# A nanobody against a PTS EIIA type-2 domain

The nanobody covers a surface of helices and loops on a PTS EIIA type-2 domain-containing protein from Erysipelotrichaceae, where hydrophobic side chains lie among charged groups and exposed backbone. Structures and binding changes alike come from computed predictions of the interface, with nothing measured.

Target: MHFDTKEEILDFMIKKLEAENAVKPGFRKSVYKREKIGSTLLENGVAIPHGMPTEVNKTSIVVATLENPVKWSSHWADLIILLAVPENNANEFESMIIELYSLISNTEIIKTIKNAVHVDELL

Starting nanobody: QVQLVESGGGLVQAGGSLRLSCAASGRTFNIYSMGWFRQAPGKEREFVAAINNGGDSTYYADSVKGRFTISRDNAKNTVYLQMNSLKPEDTAVYYCAAKTISIFDPDSPSSYKYWGQGTQVTVSS

Here is the predicted structure of the unmutated complex.
């Protein structure tokens, strides 16, 4: 699948969560709202878009690896990790972000994820 | 998981300038959105400025736009508030605040999880 823009990738990934009833209808809007208040890009080309916890039915993660990087705000991303964490897991959400940052700081871990033969599925 | 310490406050004449610093300790400063808030005696804590983790998005209260500049240096784990053209109305305790990139309302005090102890800024007329 070819993606030219951040919006195309987010639309595709959000649709997967909607199809599984993992999120509520307001989730999509909240993901775009979150990106507008500042990039979710971390280091090493990793972005972690996410939506409002009140719009999430169950914890879900969608991972996309891109052969060709896509513009993410003022930089480029080729590993996209969409997070959906419900509000009853809000403390876990903060911990998950801290843990993800620790993992993506290791370039060998990033290479392992990017070399996977398939896209990781939802939790 | 992050501790915040403000510095740089003091007494200054109206029209003067001050620069506040917020030193962050702990791991992973680069994932935190940062904010400055202030509280005058008898008033509620109010938003001053915010900056996202990468430094590419900034927000300002209308009362400080054009006079204050928020910035960050992720290599030094520090956030700055440059305050120019100070007015007596700017007199307050200034607080640094942090939340990971999970934040949705950067201008709301309730959005932030970690807070410093504050530094006093007094602007004499």
């Amino acid at each position: 699948m070819h993606f030219d823009t951040k919006e195309e990738i987010l639309d595709f990934m959000i649709k997967k969560l909607e199809a599984e009833n993992a999120v509520k209808p307001g989730f999509r809007k909240s993901v775009y709202k979150r990106e507008k208040i500042g990039s979710t890009l971390l280091e090493n080309g990793v972005a972690i878009p996410h939506g409002m916890p009140t719009e999430v039915n169950k914890t879900s993660i969608v991972v996309a690896t891109l052969e060709n990087p896509v513009k993410w705000s003022s930089h480029w991303a080729d590993l996209i990790i969409l997070l959906a964490v419900p509000e009853n897991n809000a403390n876990e959400f903060e911990s998950m972000i801290i843990e993800l940052y620790s993992l993506i700081s290791n370039t060998e871990i990033i290479k392992t994820i990017k070399n996977a033969v398939h896209v990781d599925e939802l939790l | 998981q992050v501790q915040l310490v403000e510095s740089g406050g003091g007494l200054v004449q109206a029209g003067g300038s001050l620069r506040l610093s917020c030193a962050a300790s702990g791991r992973t400063f680069n994932i935190y959105s940062m904010g400055w808030f202030r509280q005058a005696p008898g008033k509620e804590r109010e938003f001053v400025a915010a900056i996202n983790n990468g430094g590419d998005s900034t927000y300002y209260a209308d009362s400080v736009k054009g006079r204050f500049t928020i910035s960050r240096d992720n290599a030094k784990n520090t956030v700055y508030l440059q305050m120019n053209s100070l007015k007596p109305e700017d007199t307050a305790v200034y607080y640094c605040a942090a939340k990971t990139i999970s934040i949705f309302d950067p201008d709301s005090p309730s959005s932030y999880k970690y807070w410093g102890q504050g530094t006093q800024v007094t602007v004499s007329s």

Numbering runs sequentially along each chain, without an antibody scheme. All mutations are in the nanobody, and each mutant is built on and compared with the best design so far.

## CDR3 and the neighboring CDR2

T100→K + I101→L + F104→Y + P106→A sharply decreases predicted affinity. The original CDR3 residues reach target R34, I37, H50 and E94, among others. The mutant cannot be placed reliably, so its contacts offer no explanation.

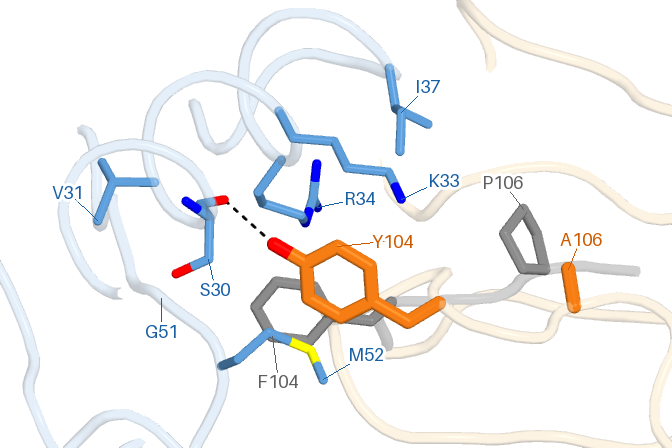
F104→Y and P106→A near target S30, R34, I37 and M52, with old side chains gray, new ones orange and target residues blue. Here and below, any dashes link polar atoms that lie close in one sampled model; a bond that most other predictions lack is treated as absent in the text.

With N52→F + G54→N, predicted affinity increases, and both mutations are kept. N52 lay against target G38 alone, whereas F52 also covers I37, plausibly burying more hydrophobic surface. N54 adds only a glancing contact with target S39.

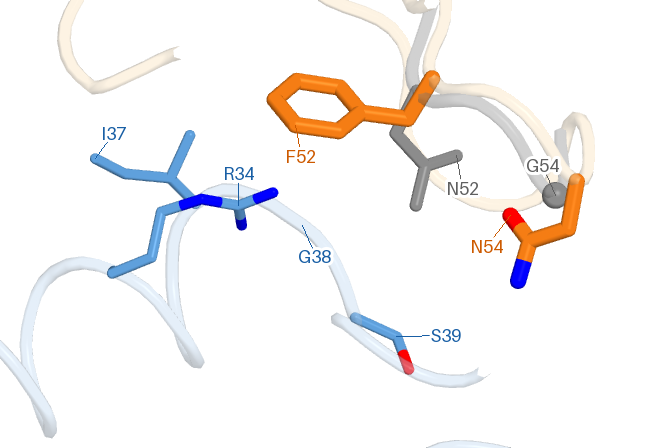
N52→F and G54→N beside target R34, I37, G38 and S39.

F52→D + S102→F brings a large decrease in predicted affinity. D52 gives up the ring's packing for a hydrogen bond to the backbone of target S39. F102 reaches target H50 and P53 but lacks serine's bond to E94. Either exchange could be costly.

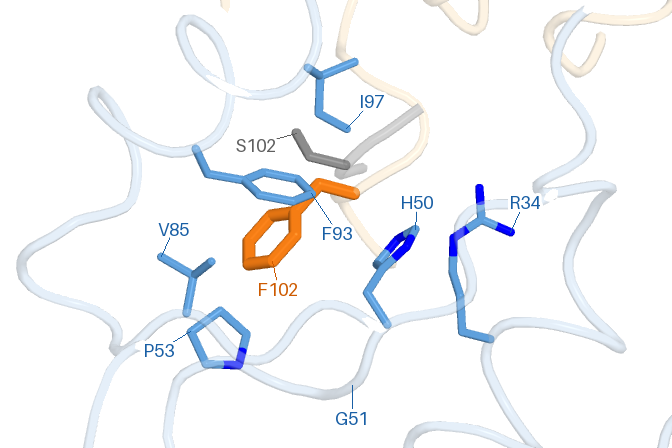
S102→F among target H50, P53, F93 and I97.

I103→Y + P106→I also lowers predicted affinity steeply. Position 103 loses its backbone hydrogen bond to target R34 and meets A90 instead, while position 106 leaves target I37. Proline restricts the backbone, so replacing it may loosen CDR3.

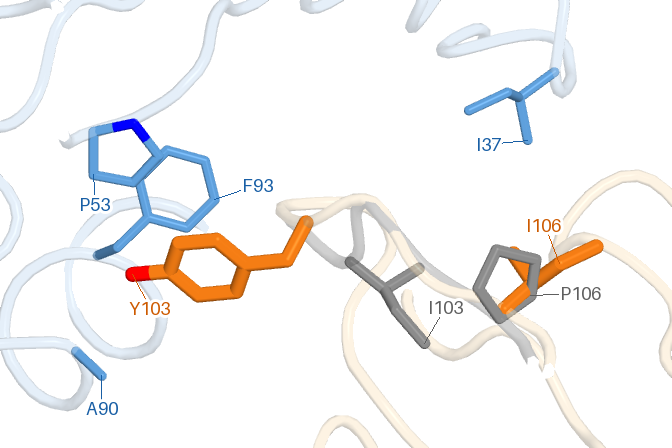
I103→Y and P106→I with target I37, P53, A90 and F93.

## CDR1 and CDR3 along the target helices

Under I31→V + K99→N + T100→L + I101→L, predicted affinity decreases. V31 keeps its contacts, but N99 forfeits the salt bridge to target E94, and L100 packs there without threonine's hydrogen bonds. L101 loses target T40, L42 and the backbone bond to H50, suggesting that side-chain shape matters here.

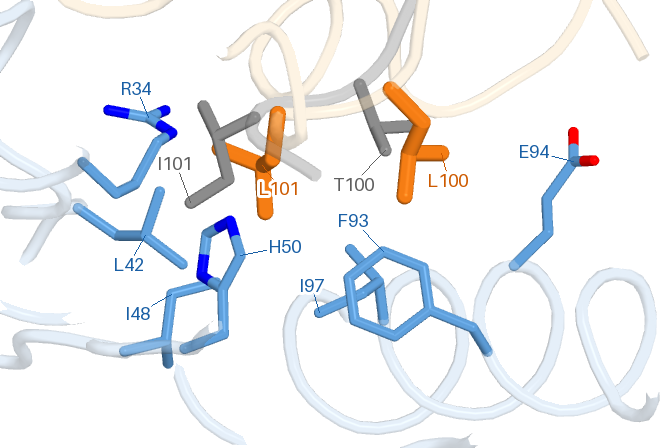
I101→L and T100→L near target L42, I48, H50, E94 and I97.

N30→S + I103→S decreases predicted affinity. S30 turns a faint contact with target Y101 into a hydrogen bond, but S103 loses the backbone bond to target R34. Isoleucine may help hold the main chain in position for that bond.

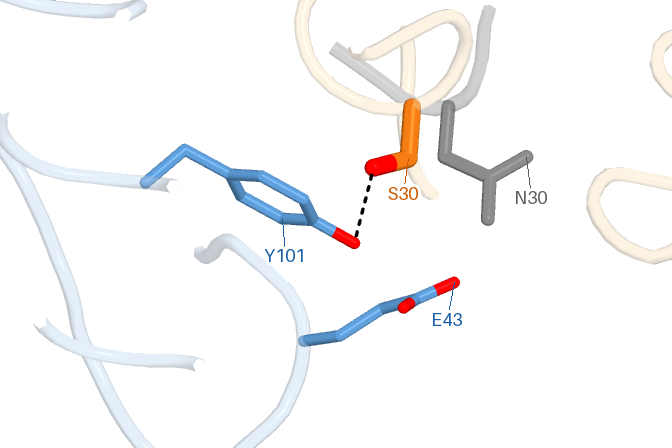
N30→S beside target E43 and Y101.

For R27→Y + P106→I, the decrease in predicted affinity is large. Y27 finds target I98 where arginine had no lasting partner, but I106 only grazes target I37. Proline's replacement is again a suspect.

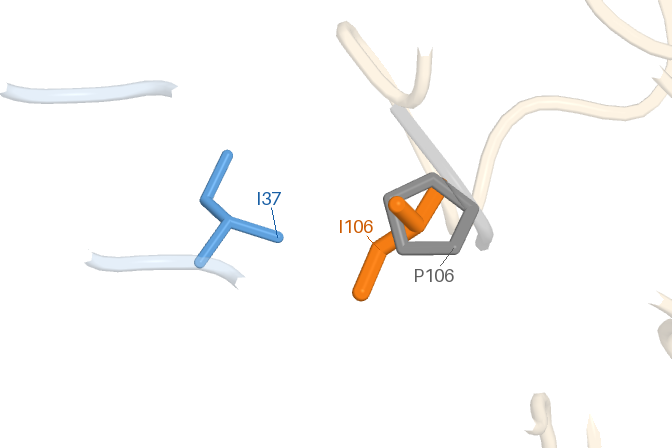
P106→I next to target I37.

I101→F + S102→A + I103→V + P106→M cuts predicted affinity heavily. F101 touches more of the hydrophobic patch yet loses the backbone bond to target H50. A102 cannot bond to target E94, V103 loses the bond to target R34, and M106 hardly reaches target I37. Extra packing apparently fails to make up for these losses.

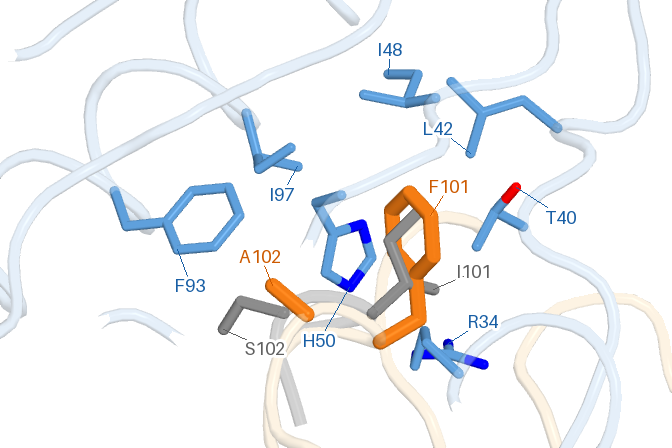
I101→F and S102→A among target T40, L42, I48, H50 and F93.

K99→G + T100→S + F104→T + K113→H produces a steep fall in predicted affinity. Positions 99 and 100 let go of target E94, and H113 loses lysine's faint contacts. T104 merely brushes target R34, I37 and M52, and is probably too small to fill the site the ring occupied.

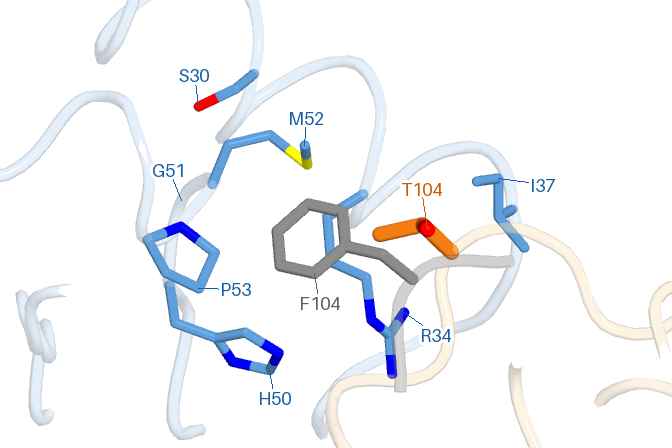
F104→T near target S30, R34, H50, G51 and M52.

## The flanks of the interface

Y59→V + S102→L lowers predicted affinity. Tyrosine in CDR2 both packed against target I37 and bonded to its backbone, and the shorter valine does neither. L102 keeps target F93 and adds H50, but has no hydroxyl for E94.

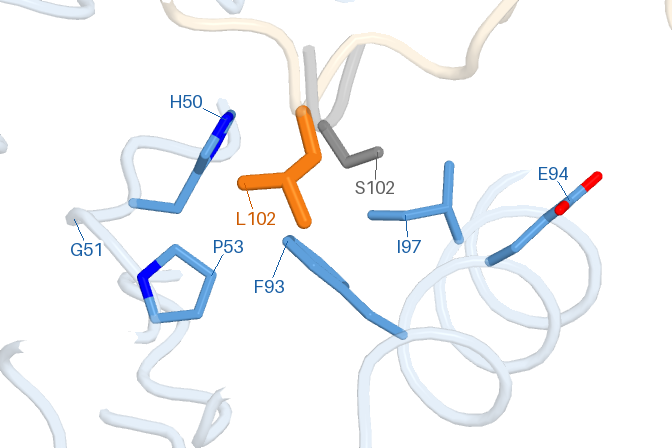
S102→L among target H50, F93, E94 and I97.

With Y32→R + S57→T, predicted affinity decreases greatly. Y32 lightly touched target E94 and I98, and S57 skimmed target I37 to S39. The mutant has no dependable binding orientation, and these marginal contacts do not explain why.

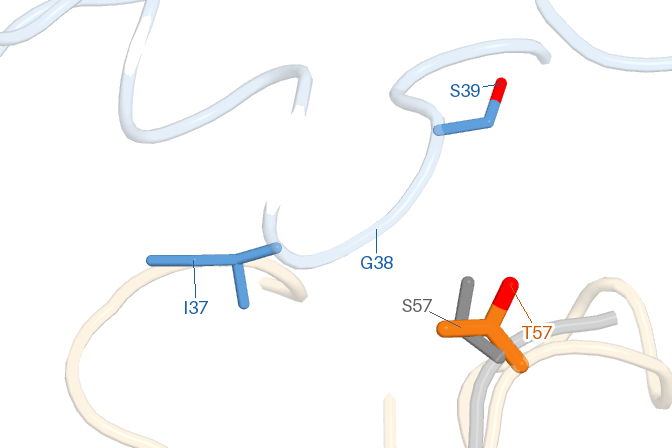
S57→T, laid onto the earlier design's pose, beside target I37, G38 and S39.

F52→N + T100→V gives a decrease in predicted affinity. Restoring asparagine removes the packing on target I37, consistent with a useful role for the ring. V100 matches threonine's shape but loses the hydrogen bonds to target E94, so the cost may be shared.

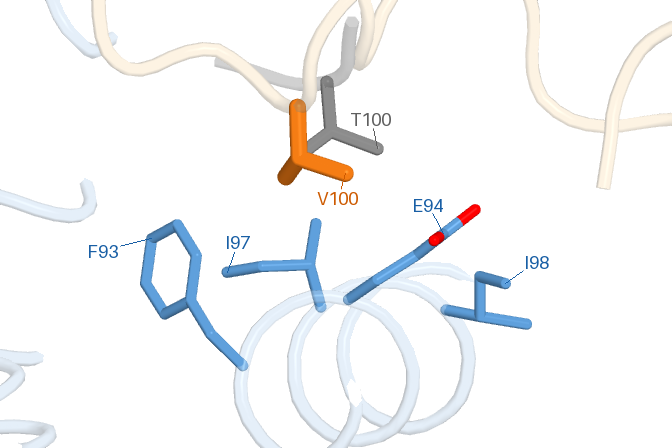
T100→V against target F93, E94, I97 and I98.

After I31→L + T100→G, predicted affinity is far lower. L31 extends its packing to target L42 and I98, but G100 retains just a trace of contact with target E94. The missing side chain and a more flexible CDR3 are plausible causes.

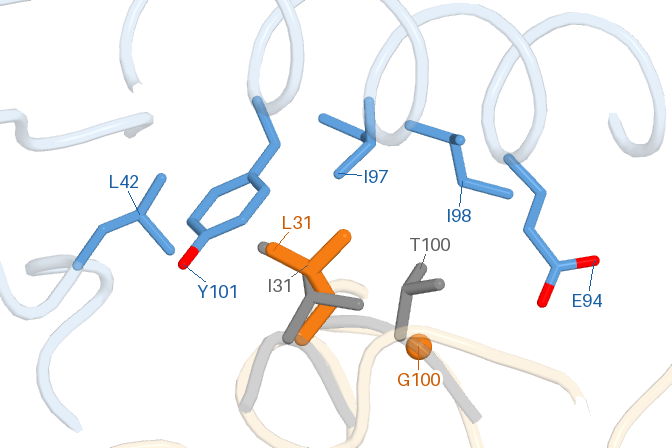
I31→L and T100→G near target L42, E94, I97, I98 and Y101.

## The target loops and the rim

N53→F + D56→E increases predicted affinity, and the pair is carried forward. F53 settles against target T40, L41 and L42, a stretch asparagine only skimmed. The longer E56 bonds to target S73 as well as S74, and neighboring N54 gains bonds to the target backbone at S39 and L41. T100 loses its hydrogen bonds to target E94, as in many earlier mutants, so that loss alone is unlikely to explain their decreases.

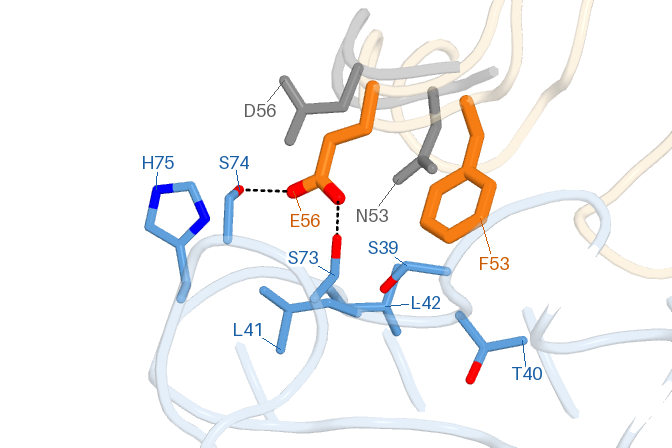
N53→F and D56→E with target T40, L41, L42, S73 and S74.

With T28→W + F53→H + T100→D + F104→Y, predicted affinity rises, and all four are kept. W28 covers target I98, Y101 and S102, where threonine had no steady contact. H53 trades some packing for a bond to the backbone of target L41. Y104 keeps much of the ring's packing and adds bonds to the target backbone at S30, H50 and M52. D100 puts a negative charge beside target E94, so it may simply be tolerated. F104→Y also appeared in the first mutant, which shows how much an outcome can depend on the accompanying mutations.

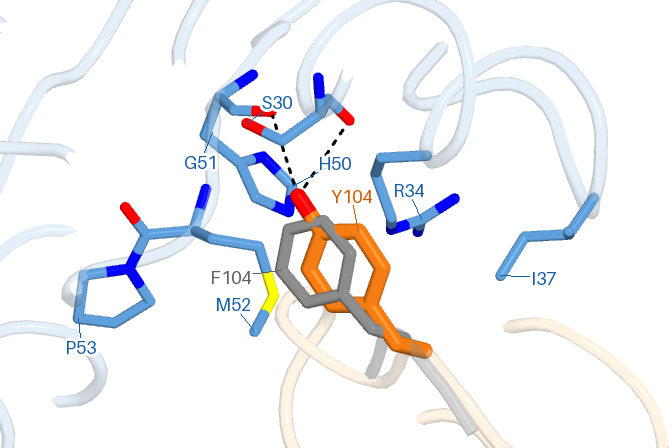
F104→Y among target S30, R34, H50, G51 and M52.

S57→Y + I103→L decreases predicted affinity. Y57 strengthens a light contact into packing on target G38 and S39 and bonds to target S73. L103, however, loses the backbone bond to target R34, like every other replacement of that isoleucine.

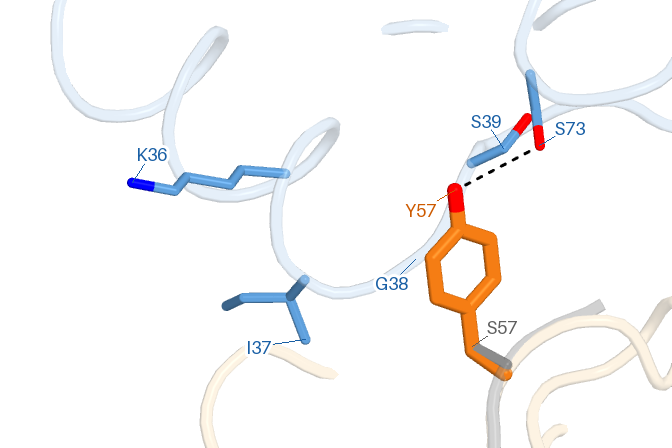
S57→Y beside target G38, S39 and S73.

## What this surface favors

The best design overall carries T28→W + N52→F + N53→H + G54→N + D56→E + T100→D + F104→Y. Its modelled interface is confident, and its predicted affinity is far above the starting nanobody's.

Final nanobody: QVQLVESGGGLVQAGGSLRLSCAASGRWFNIYSMGWFRQAPGKEREFVAAIFHNGESTYYADSVKGRFTISRDNAKNTVYLQMNSLKPEDTAVYYCAAKDISIYDPDSPSSYKYWGQGTQVTVSS

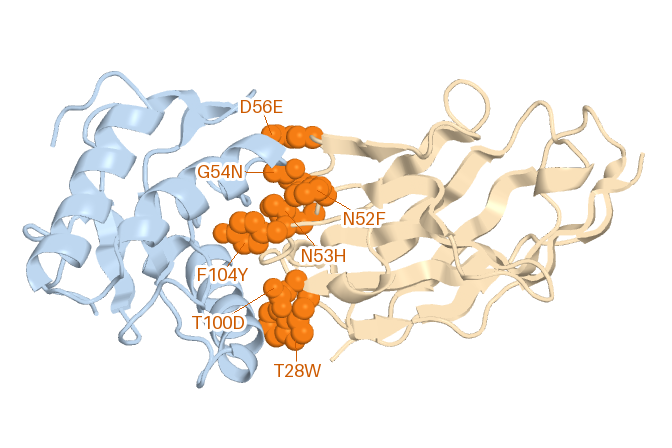
The final complex, with the target pale blue, the nanobody pale orange and side chains that differ from the start as orange spheres.

Because mutations came in groups, individual preferences are inferences. The predictions favor a CDR3 that keeps I101, S102, I103 and P106, preserving backbone bonds to target R34 and H50 and packing around target I48, F93 and I97. Position 104 suits an aromatic ring, with tyrosine able to bond to the surrounding backbone.

In CDR2, they favor a ring at 52 over target I37 and G38, with Y59 bonding to the target backbone nearby. Polar H53 and N54 suit the exposed backbone of target S39 and L41, and E56 reaches target S73 and S74. In CDR1, hydrophobic W28 and I31 cover target I98 and Y101. Target E94 takes hydrogen-bond donors and positive charge, supplied by nanobody Y32, Y114 and K113.

The predictions argue against replacing P106 or I103, shrinking the side chains at 52, 59, 100 or 104, and accepting new packing at the expense of CDR3's backbone hydrogen bonds.